The target is a DUF4288 domain-containing protein from Pseudomonadota, and the sequence used here may be one domain of it.

Target sequence: MWYCAHAIFYYKYANQESFLTHENVYLISAENEDAALLAAEKIAKENEDLNEDGHLYLNDIPAAYVFAGIRKLIEIETNSDTAQGKIISGVEVTYSEMEVDTLEEVVDLADGKFVNILYRE

Starting design, a 90-residue minibinder: GIRYELSKKNRALLEEYARDDDPDVAASAREVLAFFDGRAVRFEDGGPAAIQFIIQLRRHLRALQQGDPEALRQLVPMFQRFRNYFLPSR

The site on the target includes strand residues Tyr11, His22, Leu56, Tyr57 and Tyr65, helical Asn47, and loop residues such as Asp49, His55 and Asp60. The binder's first strand pairs with the target's His55–Asn59 stretch, while its third helix and the preceding loop lie alongside.

Every structure, and every gain, loss or tie, is estimated by computation rather than measured. Each round mutates the binder that is the current lead, initially the starting design.

## Round 1

What do E5D and S28F do?

Prediction: Binding is essentially unchanged, and the starting design stays. Like glutamate, the shorter Asp5 in the binder's first strand makes a backbone hydrogen bond to target His55 and rests against Tyr57. Binder position 28, in the second helix, has no lasting target contact either way.

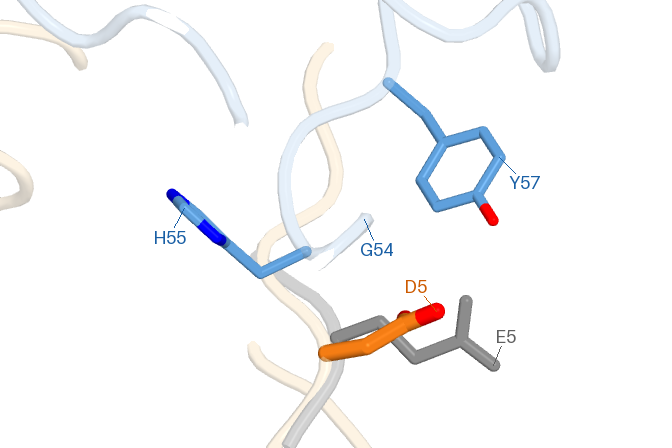
E5D beside target His55 and Tyr57, with the old side chain gray, the new one orange and target residues blue. Here and below, any dashes link polar atoms that lie close in one sampled model; the text follows the consensus of the predictions, so the two can differ.

## Round 2

How does the binder take E5Y, I51L and R59K?

Prediction: The effect is strongly negative, with no reliable bound structure. The mutations alter the pairing strand, the helical Ile51 that meets target Tyr11 and Tyr65, and the arginine that hydrogen-bonds to target Glu46 and Asn47. None can be blamed individually.

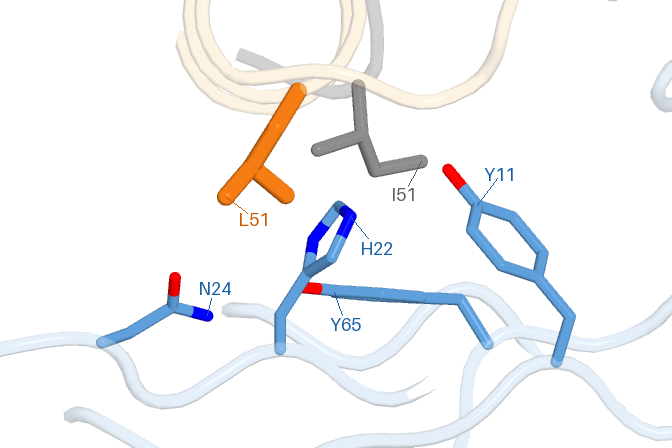
I51L with target Tyr11, His22 and Tyr65.

## Round 3

What happens with Y4E and E5K?

Prediction: The effect is neutral, and neither is kept. Binder Glu4 lies against target His55, as tyrosine does, and adds a hydrogen bond to it. Lys5 preserves the strand pairing and touches target His55 and Tyr57. Tolerance of this charge reversal suggests that position 5 need not be acidic.

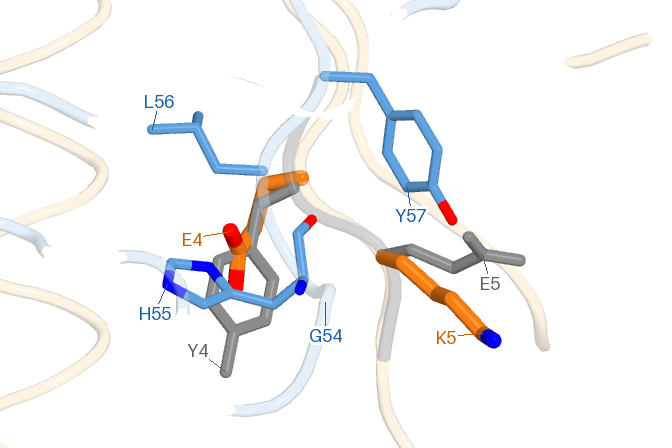
E5K and Y4E with target His55, Leu56 and Tyr57.

## Round 4

What comes of Y4F, A50P and R59K?

Prediction: Binding is improved, and all three mutations enter the current lead. Binder Phe4 keeps an aromatic ring against target His55. Lys59 gives up arginine's hydrogen bonds to target Glu46 and Asn47, only grazing the latter. Position 50 makes no lasting contact before or after, though proline might steady the start of the third helix. These contacts do not explain the gain.

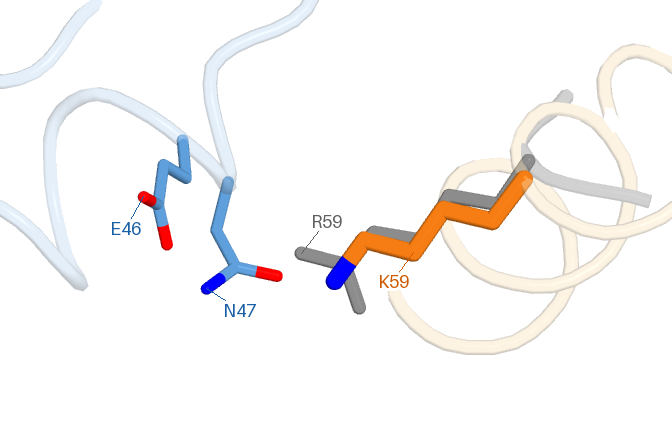
R59K with target Glu46 and Asn47.

## Round 5

How do R3E, G46D and I51L fare?

Prediction: Binding is reduced, so the current lead stands. Binder Arg3 forms a salt bridge with target Asp60, whereas Glu3 puts two negative charges close together, a plausible cost. In the binder's loop, Asp46 keeps the backbone bond to target His22, adds one to Tyr11 and touches Leu20. Leu51 meets target Tyr11 and Tyr65 instead of Leu56 and Tyr65.

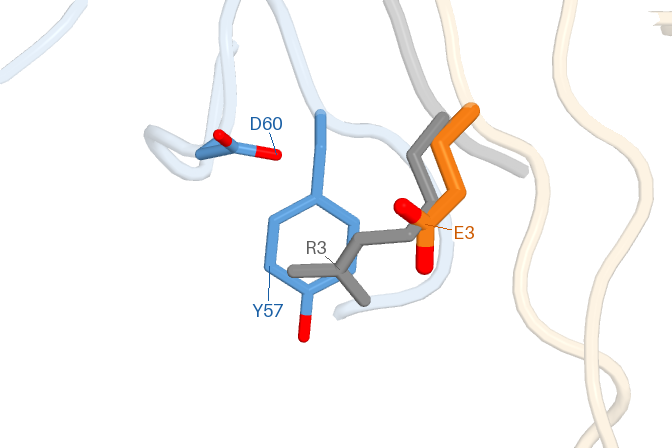
R3E with target Tyr57 and Asp60.

## Round 6

What follows from F4V and E5P?

Prediction: Binding is greatly reduced, and no dependable pose emerges. Valine removes the ring lying against target His55. Proline lacks a backbone amide hydrogen and fits poorly in strands, so it may disrupt binder position 5's pairing with that histidine.

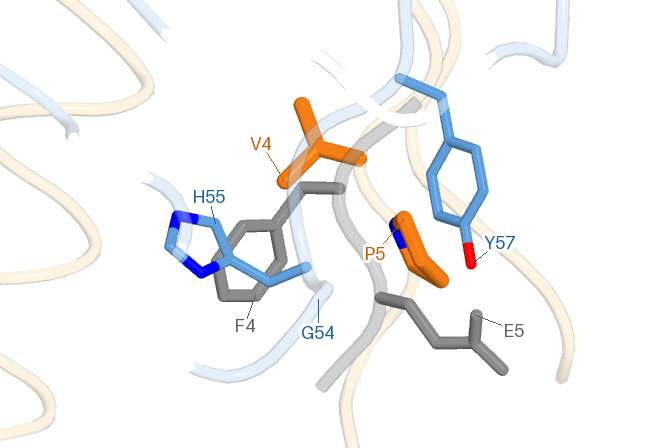
E5P and F4V with target Gly54, His55 and Tyr57.

## Round 7

Where do R3Y, I55N and R58I take the design?

Prediction: The effect is strongly negative. Binder Tyr3 still pairs with target Tyr57 but cannot form the Asp60 salt bridge. Asn55 trades isoleucine's packing against target Asn47 and Tyr65 for a bond to Asn47's backbone. Ile58 still touches target His55, but loses arginine's hydrogen bond to it and the salt bridges to Asp49 and Glu52. Lost charge pairing and packing probably both contribute.

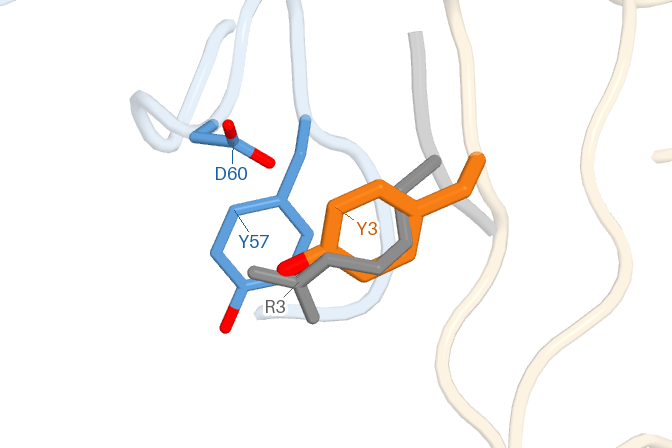
R3Y with target Tyr57 and Asp60.

## Round 8

What is the effect of I51F, I54A and Q74N?

Prediction: It is strongly negative, leaving the binder without a credible placement. Phenylalanine may crowd the space binder Ile51 occupies against target Leu56 and Tyr65, while alanine shortens a neighbor that lightly touches target Asp49 and Leu56. Binder Gln74, in the fourth helix, has no lasting contact to lose.

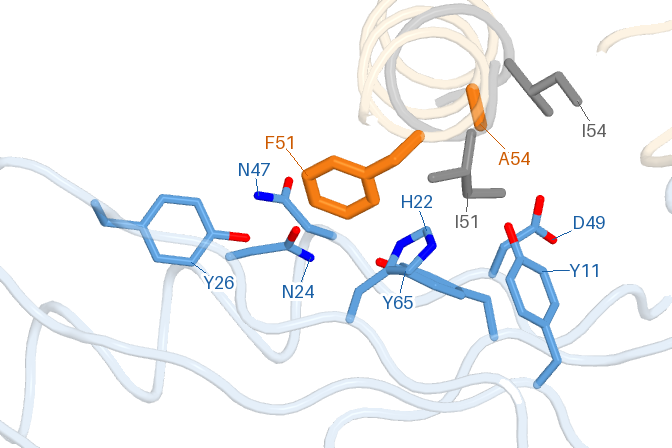
I51F and I54A with target Tyr11, His22, Asp49 and Tyr65.

## Round 9

How does the design respond to F4Q and G47H?

Prediction: Binding is sharply reduced, with no trustworthy complex. Glutamine replaces the ring against target His55, although the similarly shaped glutamate is tolerated there in round 3. Binder Gly47 only brushes target His22, but its loop may need glycine's small size or flexibility.

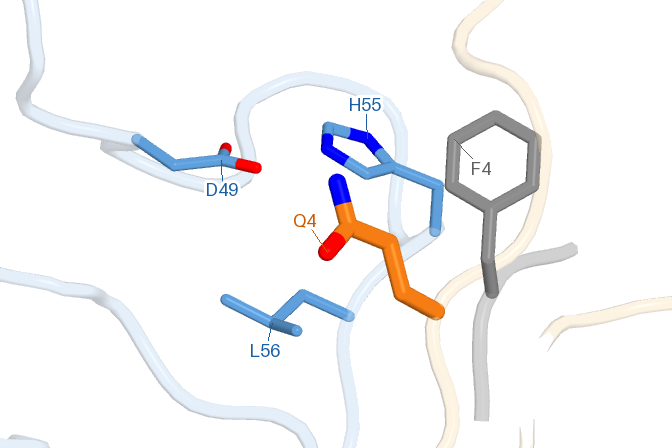
F4Q with target Asp49, His55 and Leu56.

## Round 10

What do I2L and D21S bring?

Prediction: The effect is positive, and both mutations join the current lead. In the binder's first strand, Ile2 touches target Tyr11, while Leu2 reaches Leu56 as well. Branching farther from the backbone may suit this hydrophobic patch. Binder loop position 21 makes no lasting contact as either residue, though an indirect contribution remains possible.

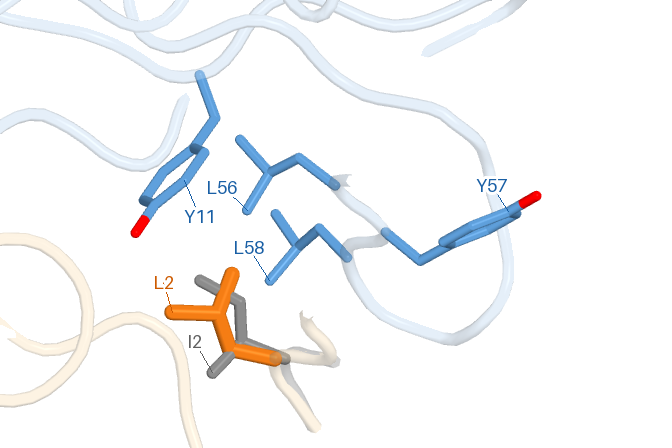
I2L with target Tyr11, Leu56 and Leu58.

## Round 11

What happens under L2F, I55S and R58N?

Prediction: Binding is greatly reduced, and the binder shifts. Its bulkier Phe2 keeps target Tyr11 but meets Leu58 in place of Leu56. Ser55 exchanges packing against target Asn47 and Tyr65 for a hydrogen bond to Asn47. Asn58 bonds to target Asp49 but forfeits the salt bridges to Asp49, Glu52 and Asp53. Binder Gly46 and Pro48 also lose their contacts, so the new hydrogen bonds seem poor compensation.

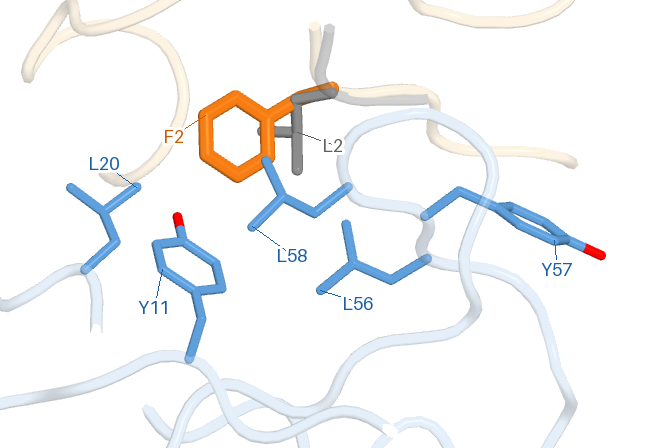
L2F with target Tyr11, Leu56 and Leu58.

## Round 12

How do R3Q, G46R and I51L work out?

Prediction: The effect is strongly negative. Binder Gln3 keeps the strand pairing without the salt bridge to target Asp60. Arg46 loses glycine's backbone bonds to target Tyr11 and His22, and binder Pro48 comes off His22. Leu51 retains isoleucine's partners, target Tyr11, Leu56 and Tyr65, which makes the other mutations likelier causes.

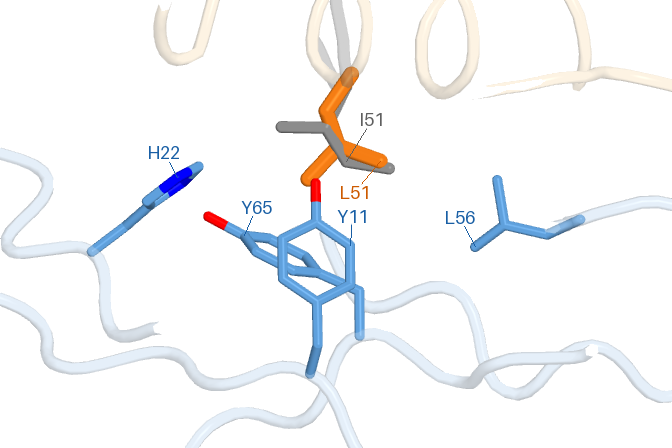
I51L with target Tyr11, His22, Leu56 and Tyr65.

## Round 13

What results from L2I and I55R?

Prediction: Binding is much reduced. Binder Ile2 touches target Tyr11 and Leu58 but misses Leu56. Arg55 stays against target Asn47 and bonds to its backbone, yet leaves Tyr65, and binder Gly46 and Pro48 lose their hold. Since earlier leads carry Ile2, the long, charged arginine is the stronger suspect.

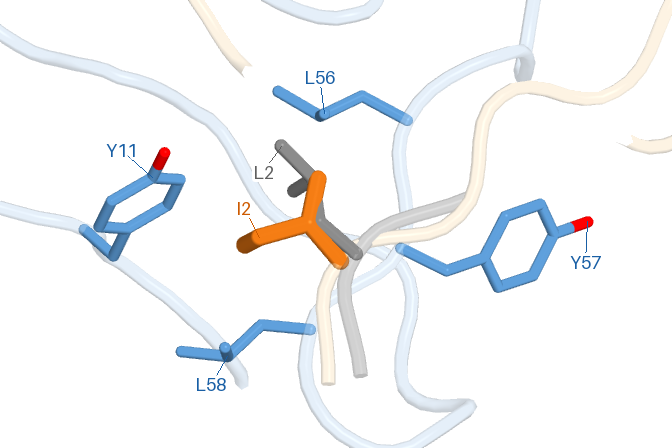
L2I with target Tyr11, Leu56 and Leu58.

## Round 14

What about L2K, R3Q and F4H?

Prediction: The effect is strongly negative, and no convincing pose is found. Lysine brings charge to the binder position facing target Tyr11 and Leu56, glutamine removes the charge paired with Asp60, and histidine puts a more polar ring at the position facing His55. Together they may undermine the pairing strand.

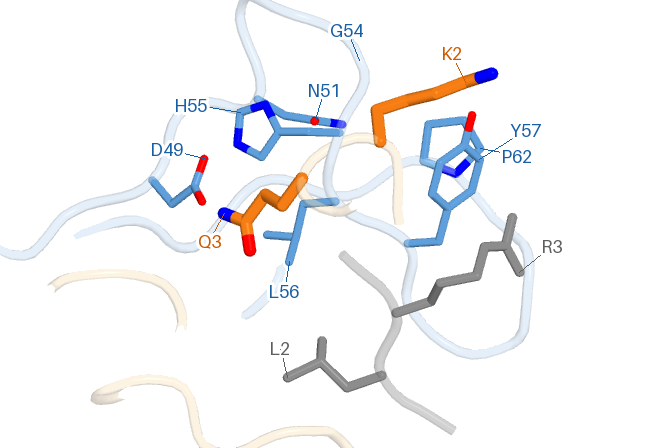
R3Q and L2K, with the variant laid onto the earlier design's pose, near target His55, Leu56 and Tyr57.

## Round 15

How do E5A and G47N affect the complex?

Prediction: Binding is greatly reduced, with no reliable placement. Alanine trims the binder side chain resting on target Tyr57, and asparagine replaces the loop glycine that skims target Tyr11 and His22. This echoes round 9 and suggests that binder Gly47 matters, though neither round changes it alone.

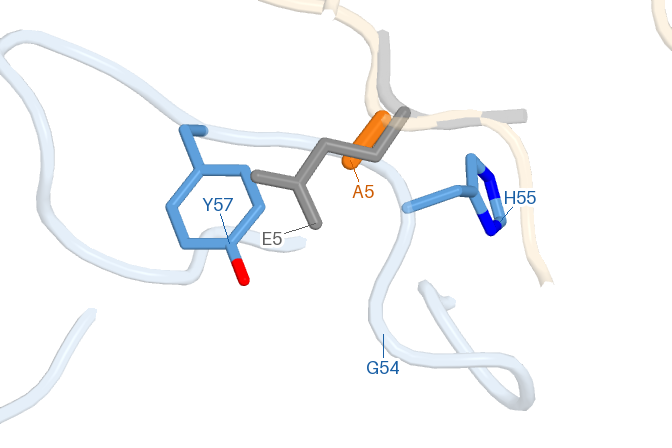
E5A with target Gly54, His55 and Tyr57.

## Round 16

What do G46P and H60F change?

Prediction: Binding is about unchanged, so the current lead remains. Binder Pro46 preserves the backbone bonds to target Tyr11 and His22, and its nonpolar ring nestles against Tyr11, Leu20 and Leu58. The extra packing brings no net gain, and binder Glu5 slips off target Tyr57. Binder position 60, in the third helix, has no lasting contact either way.

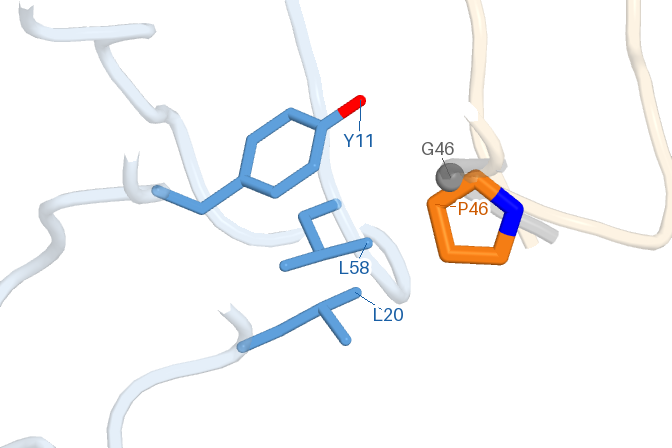
G46P with target Tyr11, Leu20 and Leu58.

## Round 17

How does the binder handle E5Q and Q56P?

Prediction: The effect is negative. Binder Gln5 keeps the strand pairing and the contact with target Tyr57, and now leans on His55 too. Pro56 loses only glutamine's faint touch on target Asn47. The contacts explain little, but proline may distort the middle of the binder's third helix.

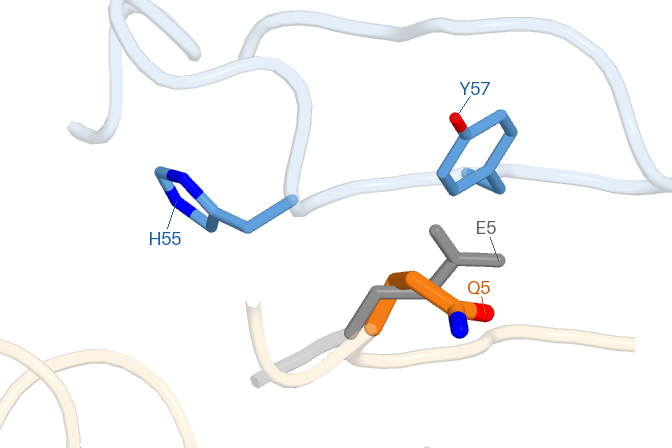
E5Q with target His55 and Tyr57.

## Round 18

What is the outcome of R3Q, I55T and Q56R?

Prediction: Binding is reduced. Binder Gln3 retains its backbone bond to target Tyr57 but loses the packing there and the Asp60 salt bridge. The smaller, more polar Thr55 keeps target Asn47 but not Tyr65, and Arg56 lacks glutamine's slight contact with Asn47. The losses at positions 3 and 55 are plausible causes.

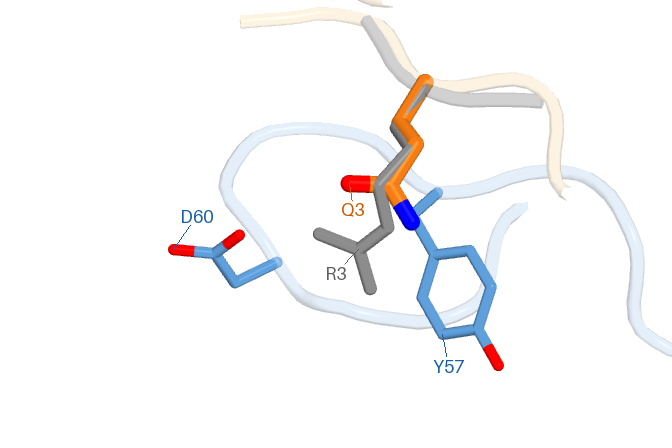
R3Q with target Tyr57 and Asp60.

## Round 19

What comes of G1V, R3Y and F4M?

Prediction: The effect is negative, and the current lead stays. Binder Val1 makes glycine's backbone bonds to target Asn59, and Met4 lies against His55 as phenylalanine does. Tyr3 holds on to target Tyr57 but drops the Asp60 salt bridge, the clearest loss and a likely contributor.

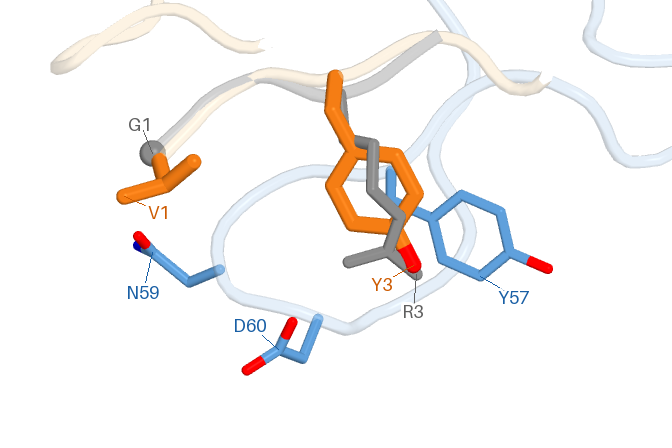
R3Y and G1V with target Tyr57, Asn59 and Asp60.

## The resulting design

The best design comes from round 10 and carries I2L, Y4F, D21S, A50P and R59K. Its predicted binding is greatly improved over the start, and its interface is modelled with confidence.

Final sequence: GLRFELSKKNRALLEEYARDSDPDVAASAREVLAFFDGRAVRFEDGGPAPIQFIIQLRKHLRALQQGDPEALRQLVPMFQRFRNYFLPSR

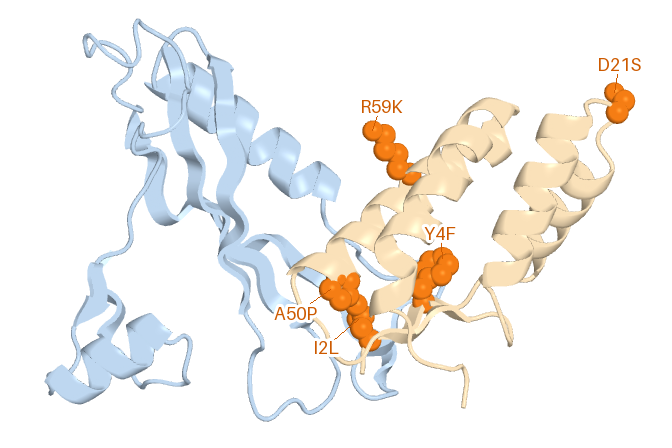
The whole final complex, with the target pale blue, the binder pale orange and side chains that differ from the start as orange spheres.

## What does this target want from a binder?

Mutations come in groups, so individual preferences are inferences. The predictions favor a strand whose positions 1, 3 and 5 bond through the backbone to target Asn59, Tyr57 and His55. Along it, they favor Leu2 against target Tyr11 and Leu56, Arg3 opposite Asp60, and Phe4 against His55. Position 5 accepts glutamate, aspartate or lysine.

In the binder's loop, they favor glycine or proline at 46, bonding through the backbone to target Tyr11 and His22, followed by Gly47. In the helix, they favor Pro48 against target His22 and aliphatic side chains, Ile51, Ile54 and Ile55, covering the surface around target Tyr11, Leu56, Tyr65 and Asn47. Binder Arg58 supplies positive charge to the target's acidic Asp49, Glu52 and Asp53.

The predictions argue against removing the positive charge at binder positions 3 or 58, putting polar residues at 55, replacing Gly47, or placing proline in the pairing strand or the middle of the third helix.